Recognizing a mixed polar and nonpolar surface on Cas4

A surface that sets nonpolar side chains among charged ones poses a double problem: a binder must cover the former without depriving the latter of water or a partner. The CRISPR-associated exonuclease Cas4 of Thermus arciformis offers such a site, spread over strands, loops and part of a helix. Every effect reported here rests on a computer's assessment of a predicted interface, so neither structures nor outcomes are measured.

The target sequence is: MWDESIPISALQHFVYCPRQCALIHLEGVWEDNLYTLRGRRAHEGVDLPEGLVREGVRVEYALPLFSERLGLVGRADVVEFHGGVPYPVEHKVGPRRARKADEVQLCAQALCLEEMLGVEVPKGALFYRASRRRREVVFTPALRAFVEETVEKVQELLRTAQLPPPVNDARCRDCSLVEACMPYLGDLVQEGDS

The starting minibinder, of 79 residues, is: MLRRLHPGLTEEERRRYFEAVQDLMRFYILGPESVITEEERRRMRRLVDIYLFGAPAELTREEYEDMERYAEYIKRKLQ

The two are predicted to dock like this:
């Protein structure tokens, strides 16, 4: 239930690589990239032309999110409110090859917002810092279902506490945990040298 | 590692305190500036942050109850 909540970031990590998720969330907590936005430095600046604040759009930073139904807890980097409708925006530093994982994270944020506020959240955006591009994500029934499936898989992973086997492929290039994971050594350990 | 609430809480207490956190977050987001002061908004945000991301298992029963009373205070103010 709530005392068994998992971080929203664990969903992104799991979709990226189940072993990465386990290394972060079974071996260490608080690995959610530091708090993506610090504190409440953001203003309610509908009057500030220099901020990315547009007239009539309220913006919240580092907004706490939770879902009792899904057992989730986390923070949204940015949530814009357009006529009272939340629009989560997640800032990504990494490459676009993790797009599905990022979409799962963003959709999970939307599911939390829907539960918390009792409104529908049909879409949001991924903001890729390197390109300075905003990519809209529609939270389709299929994506919502995939998020819920991912929640169940992460819960099972954490409950059983079994470290998934390494997958030594292209995703490892951008994985910050490659040295802890040692994906190239998995086969040697599997052969049972004791 | 999964976060755990204070082990002495009953199921009913967990539900009550979680509802208070839900209320505080809703009030933080939706409360009009004509009713909710800046200091009240900061306190609501601080309480939610502590409860969700701090060490809730280390909170005393009194601290949980104070959070719940504050949520009720803000609720009445918004009625």
């Amino acid at each position: 239930m709530w005392d068994e909540s998992i971080p929203i970031s664990a969903l992104q990590h799991f979709v990226y690589c189940p072993r990465q998720c386990a290394l972060i969330h079974l071996e260490g907590v608080w690995e959610d990239n530091l708090y993506t936005l610090r504190g409440r430095r953001a203003h309610e600046g509908v009057d500030l032309p220099e901020g990315l604040v547009r007239e009539g759009v309220r913006v919240e930073y580092a907004l706490p999110l939770f879902s009792e139904r899904l057992g989730l807890v986390g923070r949204a980097d940015v949530v814009e409110f357009h006529g009272g409708v939340p629009y989560p925006v997640e800032h990504k530093v990494g490459p676009r090859r993790a797009r599905k994982a990022d979409e799962v994270q963003l959709c999970a944020q939307a599911l939390c917002l829907e539960e918390m506020l009792g409104v529908e959240v049909p879409k949001g955006a991924l903001f890729y810092r390197a390109s300075r591009r905003r990519r809209e994500v529609v939270f389709t029934p299929a994506l919502r279902a995939f998020v819920e499936e991912t929640v169940e898989k992460v819960q099972e992973l954490l409950r059983t506490a079994q470290l998934p086997p390494p997958v030594n492929d292209a995703r490892c290039r951008d994985c910050s945990l490659v040295e802890a994971c040692m994906p190239y050594l998995g086969d040697l350990v599997q052969e049972g040298d004791s | 590692m999964l976060r755990r609430l204070h082990p002495g809480l009953t199921e009913e207490e967990r539900r009550r305190y979680f509802e208070a956190v839900q209320d505080l977050m809703r009030f933080y987001i939706l409360g009009p500036e004509s009713v909710i002061t800046e200091e009240e908004r900061r306190r609501m945000r601080r309480l939610v942050d502590i409860y969700l991301f701090g060490a809730p298992a280390e909170l005393t029963r009194e601290e949980y109850e104070d959070m719940e009373r504050y949520a009720e205070y803000i609720k009445r103010k918004l009625q």

The binder's first two helices cover target Leu63, Pro64 and Phe66 and make polar contacts with Arg58 and Glu60, while its N-terminal loop lies near the target's own N-terminus.

The first design combines Phe18→Tyr and Gln22→Arg in helix 1. Phe18 rests against target Trp2, Phe66 and Glu68, and Gln22 against Phe66. The pair is predicted to be advantageous and becomes the running best. Both new residues keep that packing, Tyr18 adds a hydrogen bond to target Glu115, and binder Arg26 gains one to the Glu115 backbone. The added hydroxyl plausibly secures this edge of the site, although neither replacement can be credited separately.

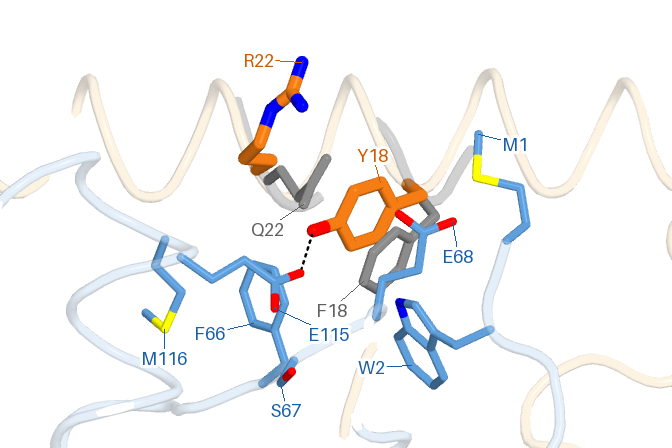
Phe18→Tyr and Gln22→Arg near target Trp2, Phe66, Glu68 and Glu115, with old side chains gray, new ones orange and target residues blue. In every panel, a dashed line is a polar contact in that particular model; some don't hold up in repeat predictions, and the text doesn't count them.

Val21→Phe alters a helix 1 residue that leans on target Phe66. This design underperforms the running best by a wide margin in silico. The ring still meets Phe66, but the binder shifts, its Leu52 loses Phe66, and its Arg26 loses the bond to Glu115. The space probably cannot accept a ring without displacing neighboring contacts.

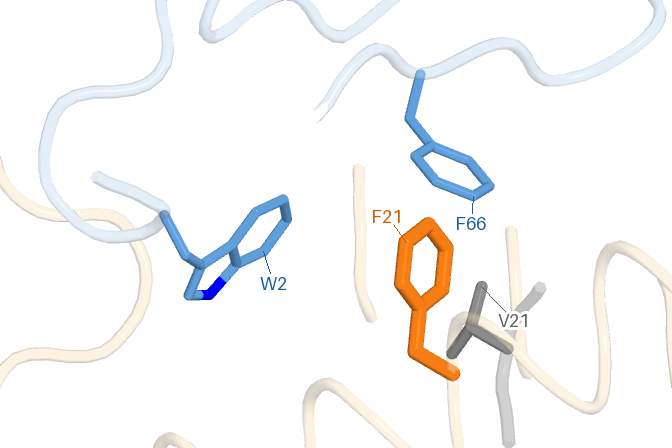
Val21→Phe beside target Trp2 and Phe66.

Met1→Gly and Met25→His come together. Binder Met1 shares a backbone hydrogen bond with target Leu158, while Met25, in helix 1, lies among Leu63, Pro64, Phe66 and Met116. The combination is expected to reduce affinity greatly. Gly1 makes little contact, whereas His25 keeps the same neighbors and even bonds to the Pro64 backbone. Burying a polar ring in place of a flexible, nonpolar chain may cost more than that bond repays, though the lost terminal contact could contribute.

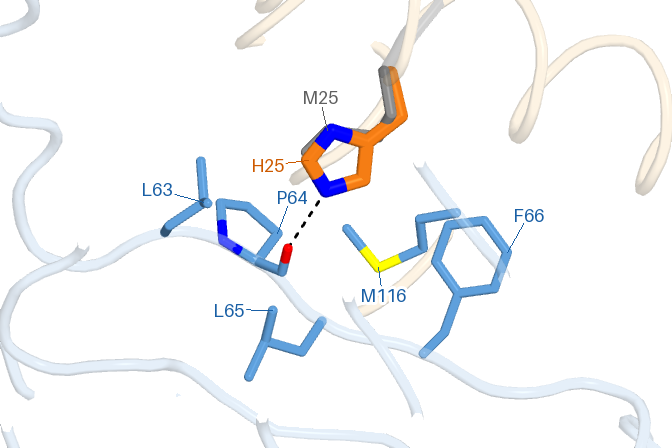
Met25→His among target Leu63, Pro64, Phe66 and Met116.

Val21→Tyr is paired with Ala55→Asp. The valine contacts target Phe66, and the alanine, in a loop, only grazes Arg38. These replacements are predicted to be damaging. Tyr21 stays on Phe66 and Asp55 forms no salt bridge with Arg38; binder Glu38 approaches the like-charged target Glu50, and N-terminal contacts are lost. Crowding at position 21 would fit both aromatic replacements, but this design does not isolate it.

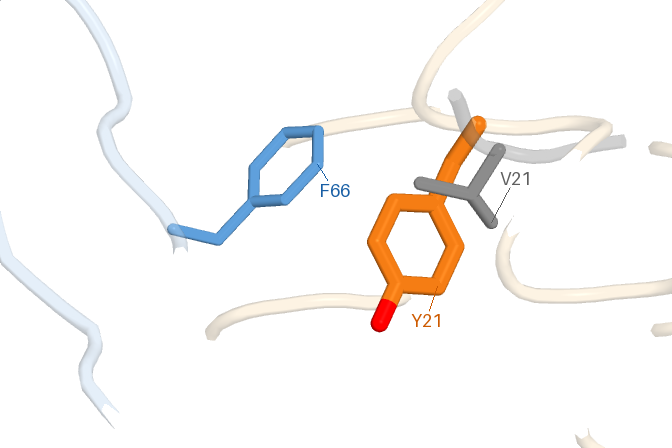
Val21→Tyr against target Phe66.

Ile29→Leu changes the branching of a helix 1 residue that touches target Leu63, Phe81 and Leu117 and bonds through its backbone to Arg58. The replacement is predicted to be tolerated, without gain, and is not kept. Leu29 preserves these contacts and also reaches Glu60, suggesting that either aliphatic shape suits this patch.

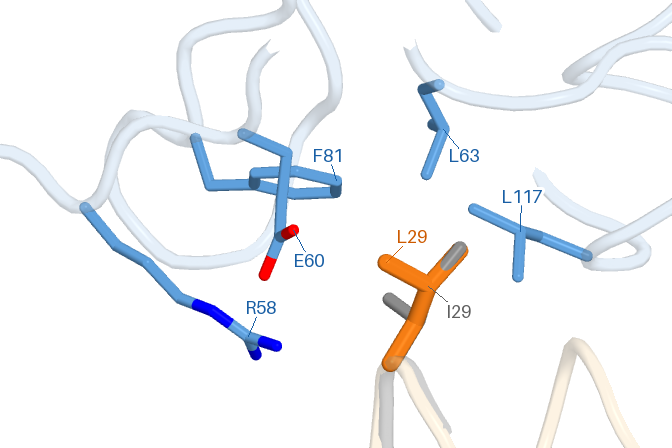
Ile29→Leu with target Arg58, Glu60, Leu63, Phe81 and Leu117.

Arg26→His replaces a helix 1 side chain that lies on target Met116 and hydrogen-bonds to the backbone of Glu115 and Met116. Reduced affinity is expected. His26 merely brushes Leu117. Histidine is probably too short to reach the carbonyl oxygens to which arginine donates its hydrogen bonds.

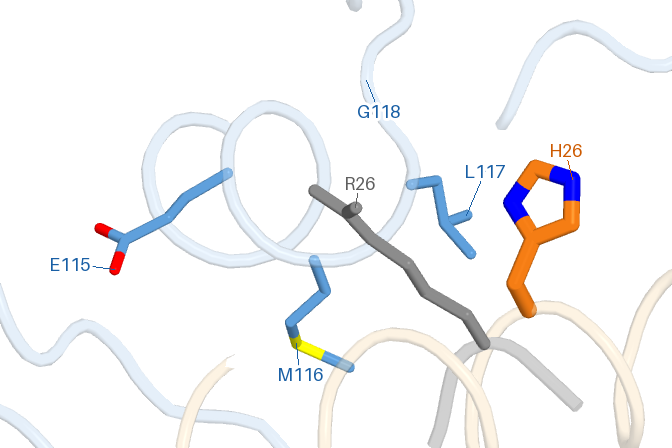
Arg26→His near target Glu115, Met116 and Leu117.

Leu5→Arg accompanies Glu72→Arg. Leu5, in the N-terminal loop, touches target Trp2 and Ser5 and shares a backbone hydrogen bond with Asp3; Glu72, in helix 3, has no lasting target contact. In silico the design is level with the running best, which is retained. Arg5 keeps only Trp2, Arg72 finds no partner, and binder Arg4 loses its salt bridge to target Glu4. These loop contacts may therefore be worth little.

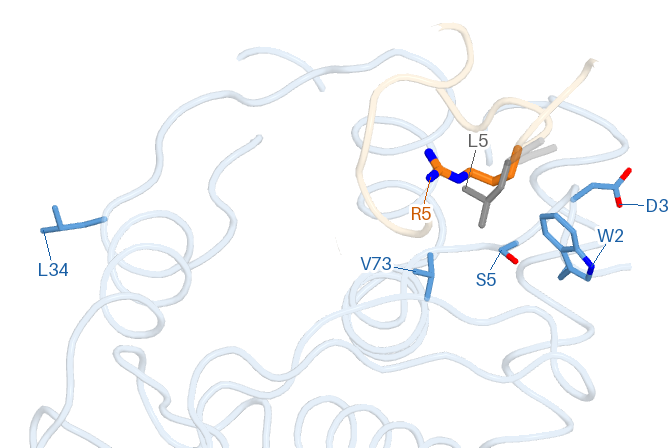
Leu5→Arg near target Trp2, Asp3 and Ser5.

Another design joins Arg4→Ala with Tyr18→Val. Loop residue Arg4 forms salt bridges with target Asp3 and Glu4, while Tyr18 meets Trp2, Phe66, Glu68 and Glu115. The pair underperforms in silico. Ala4 has no stable contact, and Val18 scarcely reaches Phe66 and Glu68. Binder Arg22 gains salt bridges to Glu68 and Glu115, which apparently cannot compensate for the missing ring, hydroxyl and loop contacts.

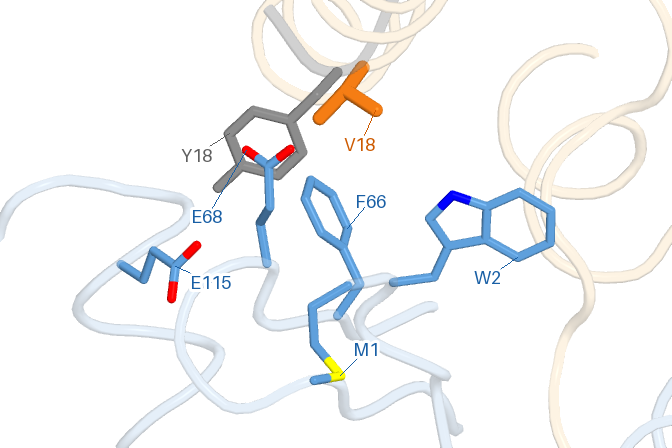
Tyr18→Val with target Trp2, Phe66, Glu68 and Glu115.

Tyr28→Arg exchanges a helix 1 residue that covers target Glu60 and Leu63 and hydrogen-bonds to Glu60. The change is predicted to be damaging. Arg28 retains a backbone bond to Arg58 and forms salt bridges with Glu50 and Glu60, but the ring's packing disappears. Ion pairs must compete with water, and here they seem a poor substitute for a residue that both packs and bonds.

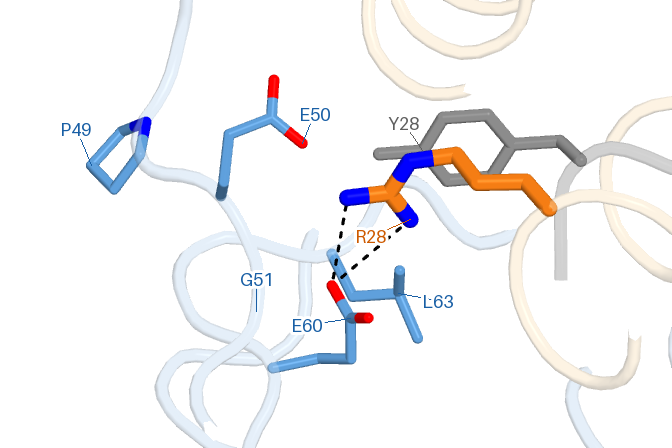
Tyr28→Arg near target Glu50, Glu60 and Leu63.

Leu5→Phe and Phe53→Trp enlarge two side chains. Leu5 adjoins target Trp2, Asp3 and Ser5, and Phe53, in helix 2, touches Leu37, Arg38, Pro64, Gly74 and Arg75. Together they are expected to reduce affinity. Phe5 only skims Asp3, and Trp53 gives up Leu37 and Pro64. Either larger residue may fit less closely than the one it replaces.

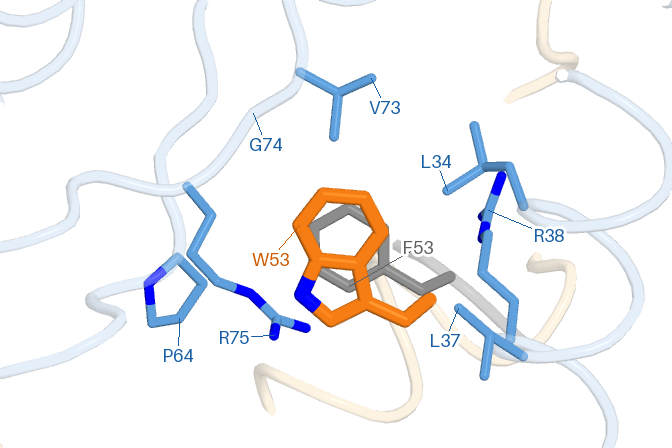
Phe53→Trp among target Leu37, Arg38, Pro64, Gly74 and Arg75.

Arg3→Val is combined with Tyr18→Leu. Loop residue Arg3 lightly contacts target Asp3, Glu4 and Ser5, whereas Tyr18 packs against Trp2, Phe66 and Glu68 and bonds to Glu115. The predicted damage is severe. Neither new residue holds a contact, and the binder changes position. Since both aliphatic replacements at position 18 withdraw from the target, loss of the tyrosine is the likelier cause, although neither is tested alone.

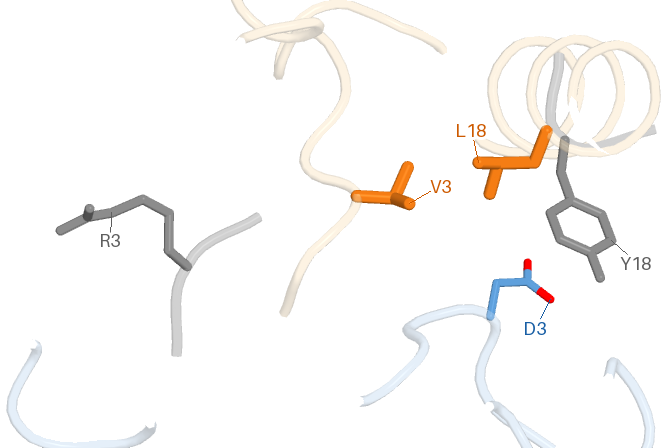
Arg3→Val and Tyr18→Leu with target Asp3, the old binder superimposed on the new pose.

Arg3→Phe comes with Arg14→Asn. Arg3 is marginal to the interface, but Arg14, in helix 1, touches target Met1 and forms a salt bridge with Asp3. This design underperforms in silico. Phe3 settles on Ser5 and Val73, Asn14 engages nothing steadily, and the binder moves. The lost charge pair or a rearrangement around the new ring could be responsible.

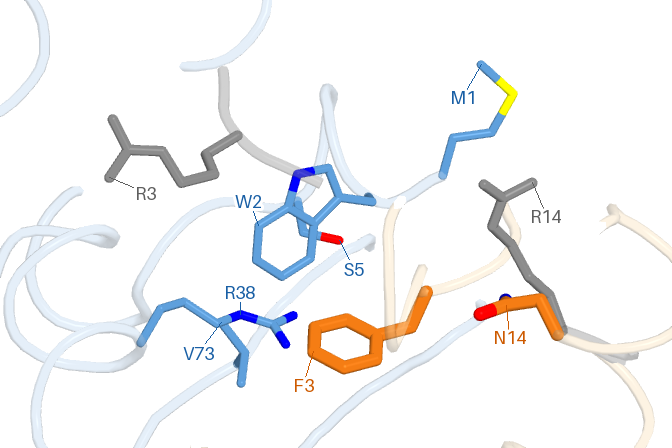
Arg3→Phe and Arg14→Asn with target Met1, Trp2, Ser5 and Val73, the old binder superimposed on the new pose.

Leu52→Val shortens a helix 2 residue lying against target Trp2 and Phe66. The replacement is expected to enhance affinity, and it joins Tyr18 and Arg22 in the running best. Val52 trades Trp2 for Pro64 while keeping Phe66. The binder shifts, bringing its Ile29 against target Glu60 and releasing some N-terminal contacts. The smaller side chain may let the helices seat better on the target's strands.

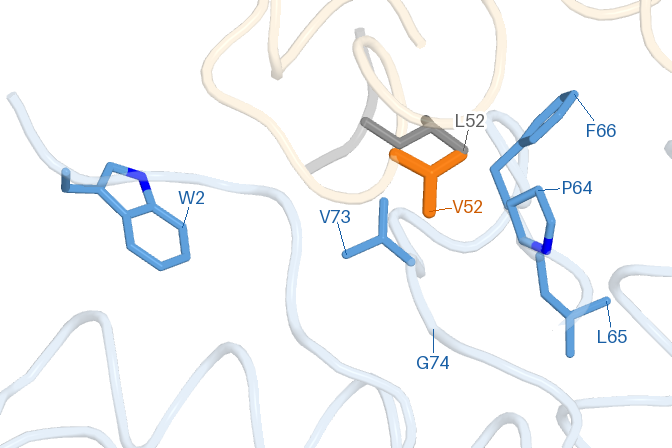
Leu52→Val near target Trp2, Pro64 and Phe66.

Leu2→Ile and Thr60→Asn both fall in binder loops. Leu2 now touches target Glu68, and Thr60 has no consistent partner. The pair is predicted to be neutral and is not carried forward. Ile2 lies instead on Ser5 and Ile6, while Asn60 remains unengaged, suggesting that the N-terminus has several comparable resting places.

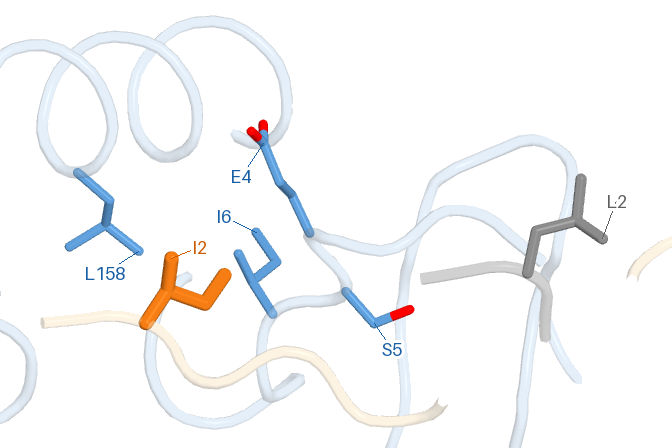
Leu2→Ile near target Glu4, Ser5, Ile6 and Leu158, the old binder superimposed on the new pose.

Val52→Ile adds one carbon to the side chain that meets target Pro64 and Phe66. In silico it underperforms the running best, so valine stays. Ile52 touches the same residues, and the contacts do not explain the difference. A preference for small size would account for both leucine and isoleucine trailing valine.

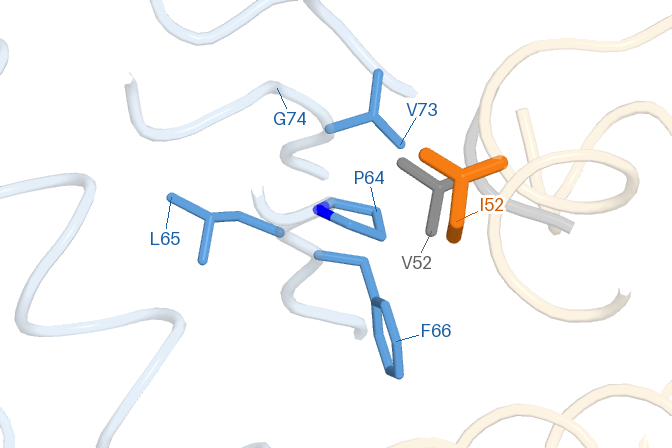
Val52→Ile beside target Pro64, Phe66 and Val73.

The best design overall carries Phe18→Tyr, Gln22→Arg and Leu52→Val. It far outperforms the starting binder in silico, and its interface is predicted with confidence.

Its sequence is: MLRRLHPGLTEEERRRYYEAVRDLMRFYILGPESVITEEERRRMRRLVDIYVFGAPAELTREEYEDMERYAEYIKRKLQ

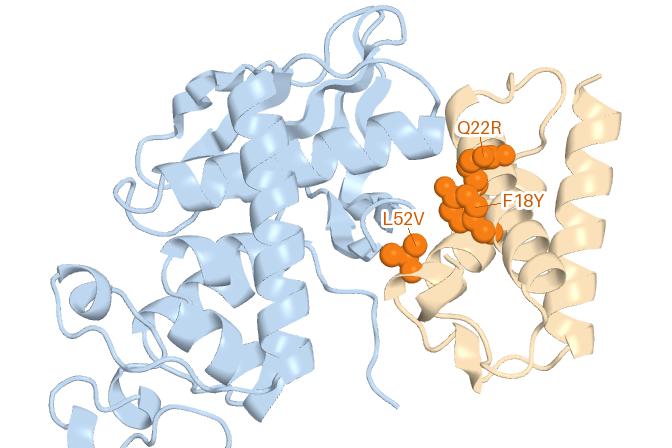
The whole final complex, with the target pale blue, the binder pale orange and the side chains that differ from the start as orange spheres.

The predictions favor a closely fitted nonpolar center over target Leu63, Pro64 and Phe66, supplied by binder Val21, Met25, Val48, Val52 and Phe53, with isoleucine or leucine at position 29. Around it they favor side chains that both pack and hydrogen-bond: Tyr18 toward target Glu115, Tyr28 toward Glu60, and the long Arg26 toward the backbone of Glu115 and Met116. Binder Arg22 lies across Phe66 and Met116, while Arg41 and Arg45, which are never varied, pair with Glu60.

The changes to avoid, by these predictions, are added bulk at positions 21 and 52, a shorter side chain at 26, and charge in place of the ring at 28. Paired replacements also caution, less certainly, against an aliphatic residue at 18, a polar one at 25 and tryptophan at 53. On this surface, new salt bridges are not predicted to make up for lost packing.